Q: The target is the nickel-type superoxide dismutase maturation protease of a Candidatus Saccharibacteria bacterium, possibly just one domain of it: MKKMLYIRRVVGKSMWPILDPEQVVLVMRKRRYREEDVVVILHDGKEKIKRIREEHRGRFDMRGDNPARSTDSRHFGLIEKSDIIGKVIWPRV

The starting binder is an antibody Fv, with heavy (HC) and light (LC) chains each numbered sequentially: VH: QVQLQQSGGGLVQPGGSMKIFCAASGFISRFLLMDWVRQSPEKGLEWVAEIANTNNKIETYYAESVKGRFTITRDDSKSRMSLQMNSLRAEDTGIYYCSGWLPKREYWGQGTTVTVSS VL: DIQLTQTPLSLPVSLGDQASISCRSSQSVQDDDGYEKLHWYLQKPGQSPKLLIYKASNRASGVPDRFSGSGSGTDFTLKISSVEAEDLGVYFCSQDKNGITFGGGTKLEIK

Structure prediction before any mutation:
Amino acid sequence: MKKMLYIRRVVGKSMWPILDPEQVVLVMRKRRYREEDVVVILHDGKEKIKRIREEHRGRFDMRGDNPARSTDSRHFGLIEKSDIIGKVIWPRV
Amino acid sequence: QVQLQQSGGGLVQPGGSMKIFCAASGFISRFLLMDWVRQSPEKGLEWVAEIANTNNKIETYYAESVKGRFTITRDDSKSRMSLQMNSLRAEDTGIYYCSGWLPKREYWGQGTTVTVSS
Amino acid sequence: DIQLTQTPLSLPVSLGDQASISCRSSQSVQDDDGYEKLHWYLQKPGQSPKLLIYKASNRASGVPDRFSGSGSGTDFTLKISSVEAEDLGVYFCSQDKNGITFGGGTKLEIK
């Protein structure tokens, strides 16, 4: 039912300049996620792409690489592992 | 600079109630997670309670020794976190610290003393 | 509950000495993501605890590089390569892999 590998298109500028709007990325579901991984999360019924700034007590502080254009954990709080869809594995970020 | 300033505390009889406070210098909403930790000579450092913002939800957690008696709350509009302590016991005596977590950093208040004694 | 046992309870040193403090947990503090959920704090006399090392080996912001942490699973060490007067106080380990618990402390003091 759940795929391990996904193709996704970047929307918005929250990860600019590391990822450009409309850029295609390859996303893989992982058992483990590490600090500095770029991940796709499910938040408010929408997929968002963010960087794990830090793990804390089983939850993740999510940040866009472009703070001025990112709505992230500064606004919606920590994200649980179950809300991480997968890690961006290509391109290398 | 971010500072956490604590207030409240003092002497209370067993079975009594008390509320202690932790105020940020206008920045409490930046902390995604805040805790109360107490310290006594007999037990050392003990975690008491936590309040966290997780996926737009405020979640609270309590040590078993205080569950049902203590309530942690957070008011971002007042830049303040509080701990309501009811049915106090001698073993609740100690210095109570608040702390706030940010990536790679923790900020701690100065501590406030709660003494539960007849 | 994961219990943390620190040794020694008291560590007298001369300034400039190397110091080593041990923390042993009753169960592994490694979580499902491979993080070692073991942290070190310093409490100076009359002050609140201050985070030194998080997740076994990462220095918190502003912590001098004479502090280092190591270990995995159940056995962890904090080292101070050259003790300074400002390093005196009580060191605590803490874990947050399952619940939150603290070690009993190690007092670093001048001979």
């Amino acid at each position: 039912m759940k795929k391990m590998l996904y193709i996704r298109r970047v929307v918005g500028k929250s990860m600019w300049p590391i990822l450009d709007p409309e850029q295609v990325v390859l996303v893989m579901r992982k058992r483990r996620y590490r600090e500095e991984d770029v991940v796709v999360i499910l938040h408010d019924g929408k997929e968002k792409i963010k960087r794990i700034r830090e793990e804390h007590r089983g939850r993740f502080d999510m940040r866009g690489d472009n703070p001025a254009r990112s709505t992230d954990s500064r606004h919606f709080g920590l994200i649980e592992k179950s809300d991480i869809i997968g890690k961006v594995i290509w391109p290398r970020v | 600079q971010v500072q956490l300033q604590q207030s409240g505390g003092g002497l209370v009889q067993p079975g009594g109630s008390m509320k202690i406070f932790c105020a940020a210098s206008g920045f409490i909403s930046r902390f995604l997670l805040m805790d109360w930790v107490r310290q006594s000579p007999e037990k050392g450092l003990e975690w008491v309670a936590e309040i966290a913002n997780t996926n737009n939800k405020i979640e609270t957690y309590y040590a078993e020794s205080v569950k049902g008696r203590f309530t942690i709350t957070r008011d971002d509009s007042k830049s303040r976190m509080s701990l309501q302590m009811n049915s106090l016991r001698a073993e609740d005596t100690g210095i109570y610290y608040c702390s706030g977590w940010l990536p790679k950093r923790e900020y701690w208040g100065q501590g406030t003393t709660v003494t539960v004694s007849s | 509950d994961i219990q943390l046992t620190q040794t020694p309870l008291s560590l007298p040193v001369s300034l400039g000495d190397q110091a080593s403090i041990s923390c042993r947990s009753s169960q592994s503090v490694q979580d499902d993501d491979g993080y070692e959920k073991l942290h070190w704090y310093l409490q100076k006399p009359g002050q609140s605890p201050k985070l030194l090392i998080y997740k076994a080996s990462n220095r918190a912001s502003g912590v001098p590089d004479r502090f280092s942490g190591s270990g995995s699973g159940t056995d962890f060490t904090l080292k101070i390569s050259s003790v300074e007067a400002e390093d005196l106080g009580v060191y605590f380990c803490s874990q947050d892999k399952n619940g939150i618990t603290f070690g009993g402390g190690t007092k670093l003091e001048i001979k």

Where do they meet?

A: The site is highly charged. It centres on the target's Arg53 to Arg59, flanked by Arg32 to Glu35 and Ser73 to Asp83. All structures and binding effects here are model predictions, with no laboratory measurement behind them. Residues labelled HC or LC are the binder's, and the rest are the target's.

Q: What does HC Asn56Gly do?

A: The asparagine hydrogen-bonds to His43, packs against Phe76 and pairs with its backbone. The candidate scores level with the start, which remains the running best. Glycine keeps only the backbone bond, suggesting that the side chain adds little.

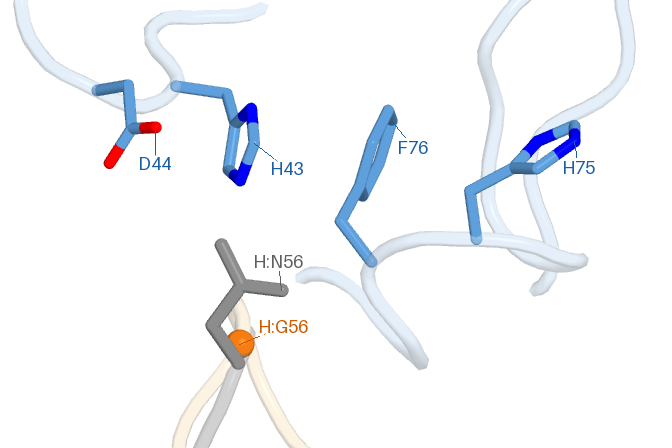
HC Asn56Gly near His43 and Phe76, with the old side chain gray, the new one orange and target residues blue. In every panel, a dashed line is a polar contact in that particular model; the text goes by what most predictions agree on, which may be fewer bonds.

Q: And HC Leu33Ser?

A: This leucine lies in CDR-H1, against His56 and Arg57. The modelled interface improves greatly, making this the running best. Serine hydrogen-bonds to His56, and HC Glu50 now packs against Arg57, adding to their salt bridge. A small polar residue probably suits this spot better than a greasy one, and may leave the arginine room to settle.

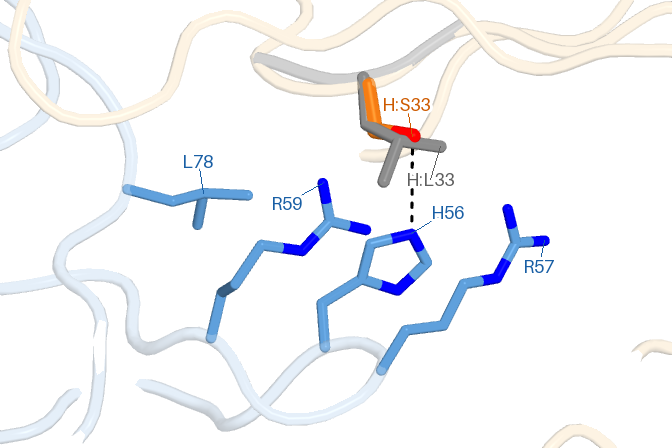
HC Leu33Ser with His56 and Arg57.

Q: How does LC Asp96Tyr fare?

A: The CDR-L3 aspartate lies against Arg57 and forms a salt bridge with it. The substitution is expected to hurt and is dropped. Tyrosine still touches the arginine, but the bridge is gone, as is the contact from LC Ile100. Aromatic bulk seems a poor substitute for negative charge here.

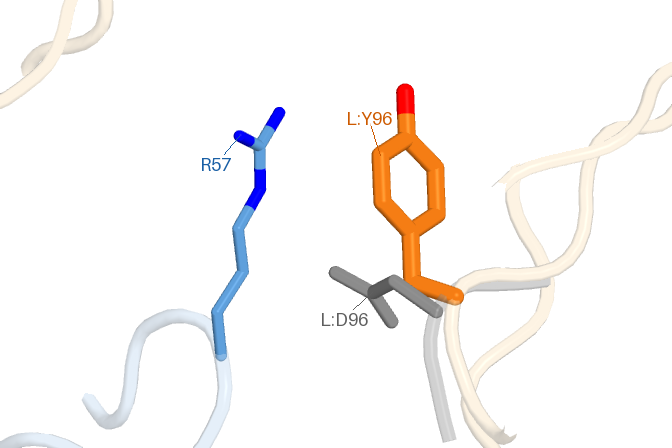
LC Asp96Tyr beside Arg57.

Q: What about LC Asp33Asn?

A: In CDR-L1, this aspartate makes a salt bridge with Lys81 and backbone-mediated hydrogen bonds with Tyr33 and Arg34. The candidate scores above the running best and replaces it. Asparagine keeps those hydrogen bonds, and it both touches and hydrogen-bonds to Lys81. Nearby, LC Gly34 bonds to Arg34, and LC Lys55 trades a bridge to Glu35 for one to Glu54. Shedding a charge may suit an acidic loop that sits near target glutamates.

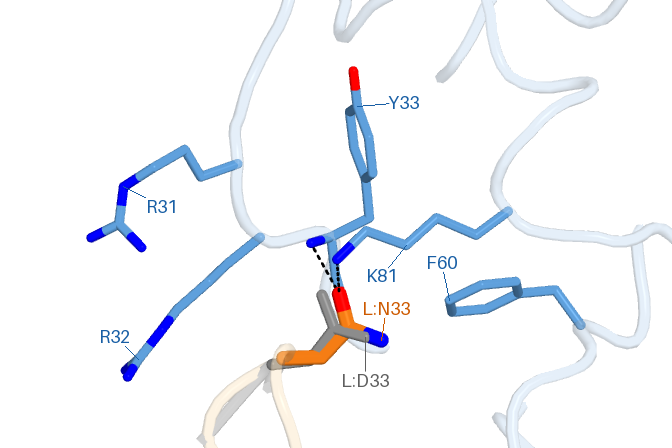
LC Asp33Asn with Tyr33 and Lys81.

Q: What happens with LC Asp31Asn?

A: That aspartate sits close to the like-charged Glu55. The modelled interface holds steady, so the running best stays. Asparagine replaces the repulsion with a hydrogen bond to Glu55, and the contacts do not explain why this brings no gain.

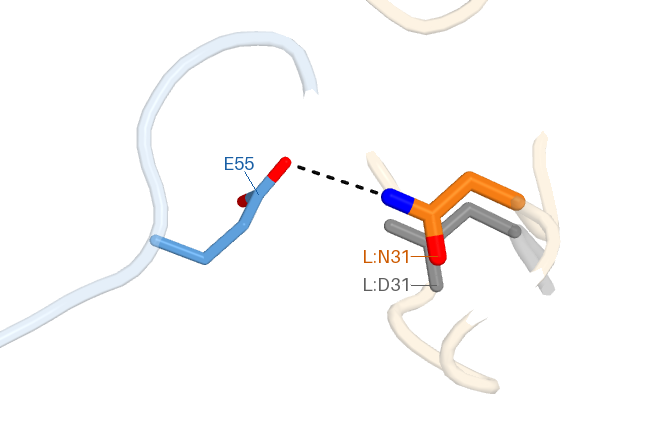
LC Asp31Asn beside Glu55.

Q: What does HC Asn56Gly do on the current running best?

A: Here the asparagine rests on Phe76 and bonds to its backbone. The candidate scores about the same and is set aside. The backbone bond survives with glycine, again suggesting that the main chain matters more than the side chain.

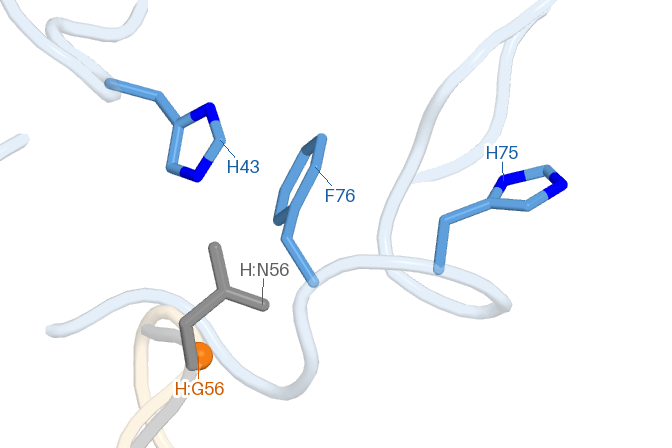
HC Asn56Gly near His43 and Phe76.

Q: And HC Thr54Ile?

A: The CDR-H2 threonine touches Glu80. The substitution is expected to help, and the candidate becomes the running best. Isoleucine reaches Arg59 and Leu78 as well as Glu80, probably covering the leucine and the hydrocarbon stems of the charged residues. Arg59 loses its bridge to HC Glu50 but gains a hydrogen bond from HC Tyr61. HC Glu59 also no longer sits close to the like-charged Glu80, which may contribute.

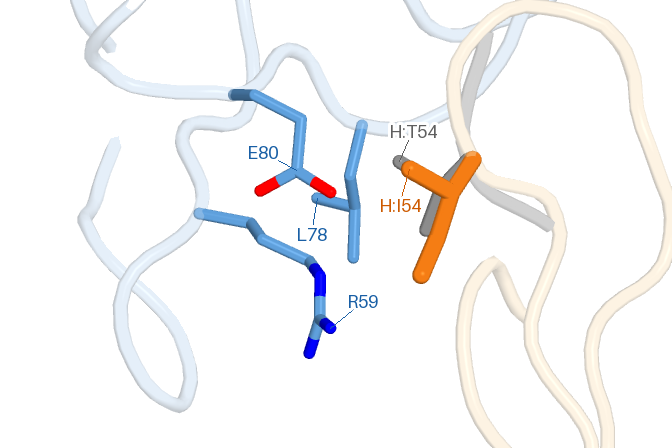
HC Thr54Ile with Arg59, Leu78 and Glu80.

Q: How does LC Asp96Tyr fare in this background?

A: The aspartate still lies against Arg57, paired with its charge. The modelled interface deteriorates, and the aspartate stays. Tyrosine offers contact without a salt bridge, and the bridges from LC Asp32 to Lys81 and LC Lys55 to Glu54 also disappear. The lost pairing with Arg57, common to both backgrounds, is the likeliest cause.

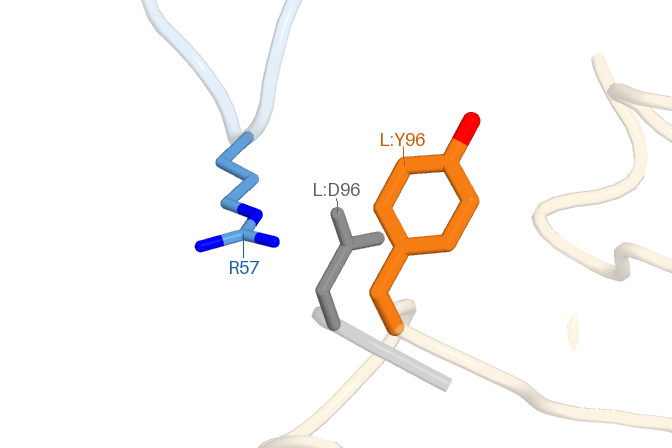
LC Asp96Tyr beside Arg57.

Q: What about HC Lys104His?

A: This CDR-H3 lysine hydrogen-bonds to Glu54 through its backbone. The substitution is expected to make little difference and is not kept. Histidine retains that bond, touches Glu54 and Glu35, and hydrogen-bonds to the latter. Such polar additions may do little more than replace water.

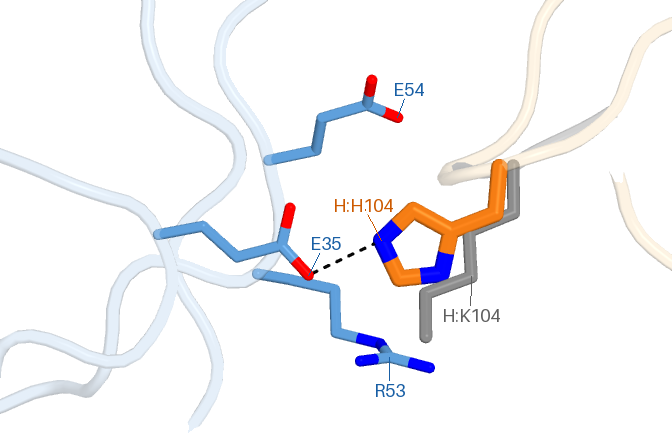
HC Lys104His with Glu35 and Glu54.

Q: What does HC Asn55Lys do?

A: The asparagine pairs backbone to backbone with Phe76 and Leu78. The candidate scores on a par with the running best, which stands. Lysine preserves the pairing, lies along Glu80 and Asp83, and forms a salt bridge with Asp83. Ordering a long, flexible side chain may cost as much as the bridge returns.

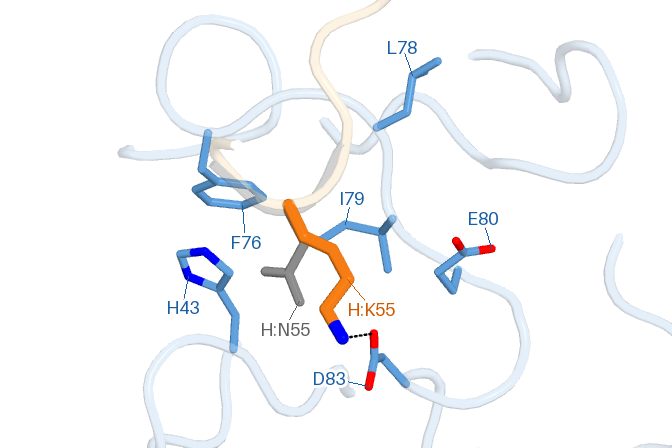
HC Asn55Lys with Phe76, Leu78, Glu80 and Asp83.

Q: And HC Pro103Asn?

A: The proline rests against Arg53 and Glu54. The modelled interface is essentially unchanged in quality, so proline stays. Asparagine hydrogen-bonds to Arg53, while HC Trp101 shifts its hydrogen bond from His56 to Glu54 and loses touch with Asp61. The gains and losses appear to cancel.

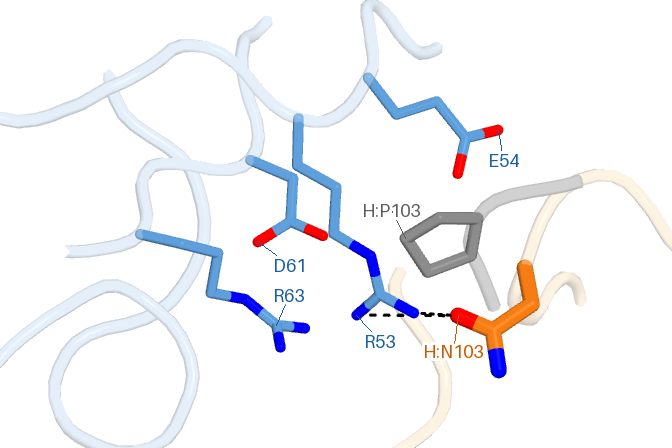
HC Pro103Asn with Arg53, Glu54 and Asp61.

Q: How does LC Ile100Val fare?

A: The isoleucine leans on Arg57. The candidate scores much like the running best and is not adopted. The shorter valine only grazes the arginine, so this packing seems less important than the charge at LC 96.

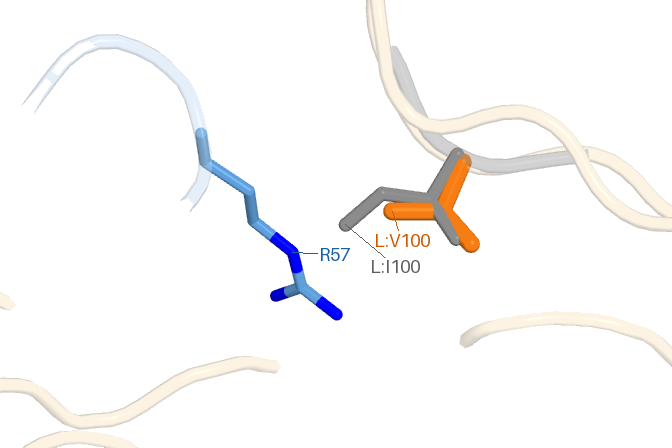
LC Ile100Val beside Arg57.

Q: What happens with LC Gln30Glu?

A: The glutamine just brushes Arg32. The substitution is expected to be neutral and is left out. Glutamate forms a salt bridge with Arg32, while LC Tyr54 loses contact with Glu54. A bridge at the edge of the site is probably too exposed to water to add much.

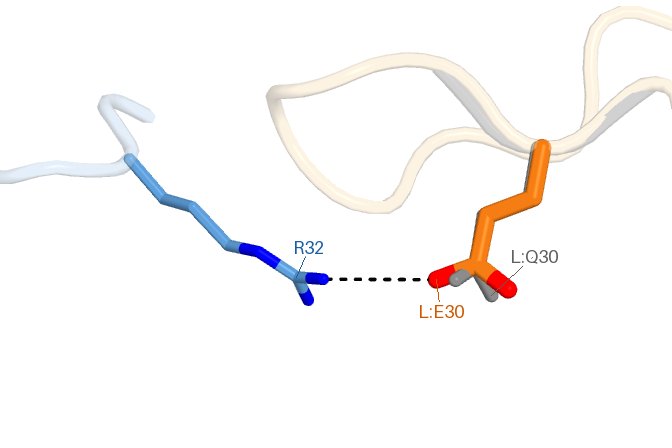
LC Gln30Glu beside Arg32.

Q: What does LC Asp31Asn do now that HC Thr54Ile is present?

A: The aspartate remains near the negative charge of Glu55. The modelled interface neither improves nor deteriorates, and the running best holds. Asparagine again hydrogen-bonds to Glu55, while LC Asp32 loses its bridge to Lys81. The original repulsion may simply be mild.

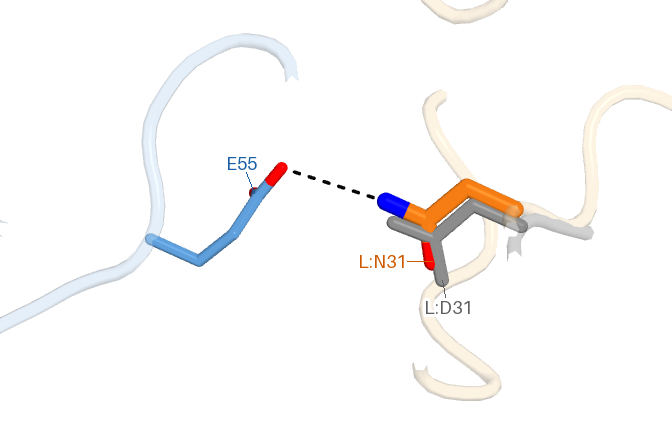
LC Asp31Asn beside Glu55.

Q: What about LC Lys37Asn?

A: The lysine forms a salt bridge with Glu55. The candidate scores roughly level and is not carried forward. Asparagine hardly reaches the glutamate, and bridges elsewhere to Lys81 and Glu54 lapse, while LC Asn33 gains contact with Phe60. LC Lys55 still pairs with Glu55, which may make Lys37 redundant.

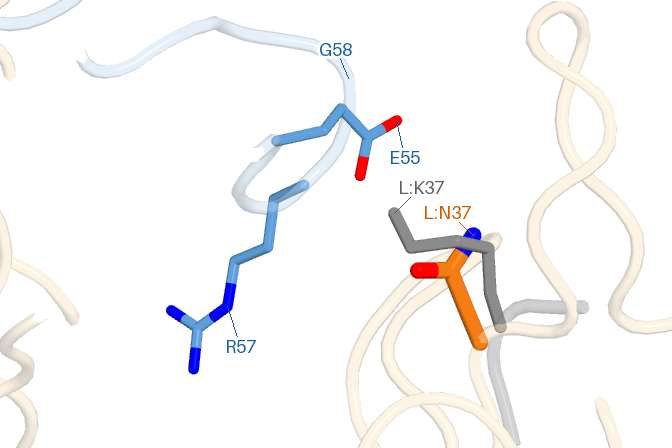
LC Lys37Asn near Glu55.

Q: And LC Lys37Ser?

A: It replaces the same lysine that bridges to Glu55. The substitution is expected neither to help nor to hurt, so lysine stays. Serine makes no lasting contact with the target, but LC Asn33 now hydrogen-bonds to Glu55 and touches Phe60. As with asparagine, neighbouring residues seem able to cover the loss.

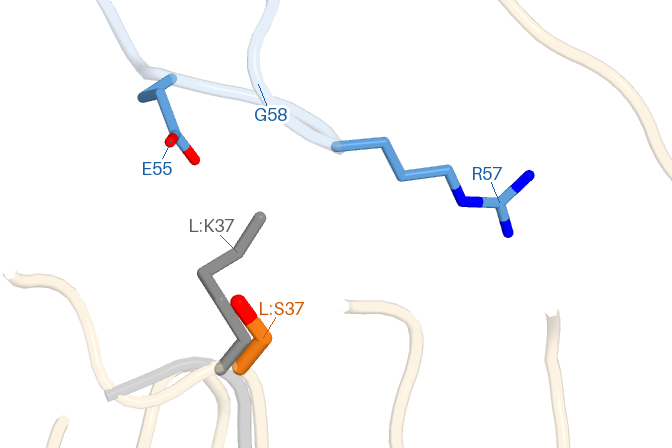
LC Lys37Ser near Glu55.

Q: Which design is best overall?

A: The one carrying HC Leu33Ser/Thr54Ile and LC Asp33Asn. It scores far above the start, and its interface is predicted with confidence.

Its sequence is: VH: QVQLQQSGGGLVQPGGSMKIFCAASGFISRFLSMDWVRQSPEKGLEWVAEIANINNKIETYYAESVKGRFTITRDDSKSRMSLQMNSLRAEDTGIYYCSGWLPKREYWGQGTTVTVSS VL: DIQLTQTPLSLPVSLGDQASISCRSSQSVQDDNGYEKLHWYLQKPGQSPKLLIYKASNRASGVPDRFSGSGSGTDFTLKISSVEAEDLGVYFCSQDKNGITFGGGTKLEIK

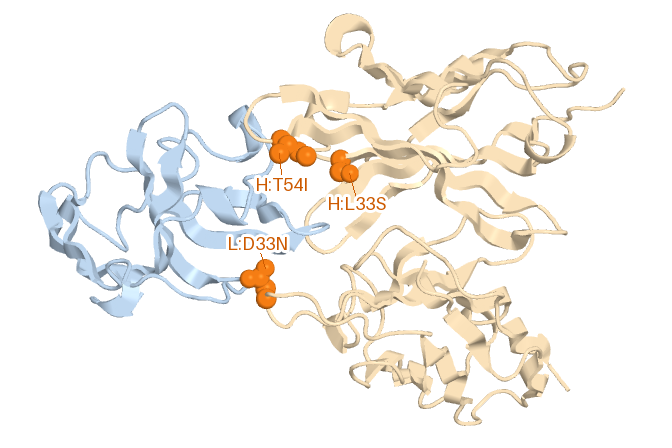
The final complex, with the target pale blue, the binder pale orange and the side chains that differ from the start as orange spheres.

Q: What does this target want from a binder?

A: The predictions favor a small polar side chain at HC 33 that can hydrogen-bond to His56, a branched hydrophobic one at HC 54 against Arg59, Leu78 and Glu80, and a neutral amide at LC 33 beside Lys81. They also favor acidic partners for Arg57. LC Asp96 is the one probed directly, and HC Asp35 and HC Glu50 pair with the same arginine.

The modelled interface also includes CDR-H2 backbone bonds to Phe76 and Leu78, HC Trp101 against Glu54, His56 and Asp61, and LC Lys55 paired with Glu54 and Glu55, though no candidate tests their removal. HC 55, 56, 103 and 104 and LC 30, 31, 37 and 100 tolerate the substitutions tried.

The predictions argue against leucine's bulk at HC 33 and against trading the charge at LC 96 for an aromatic ring. They give no reason to add peripheral salt bridges or hydrogen bonds for their own sake.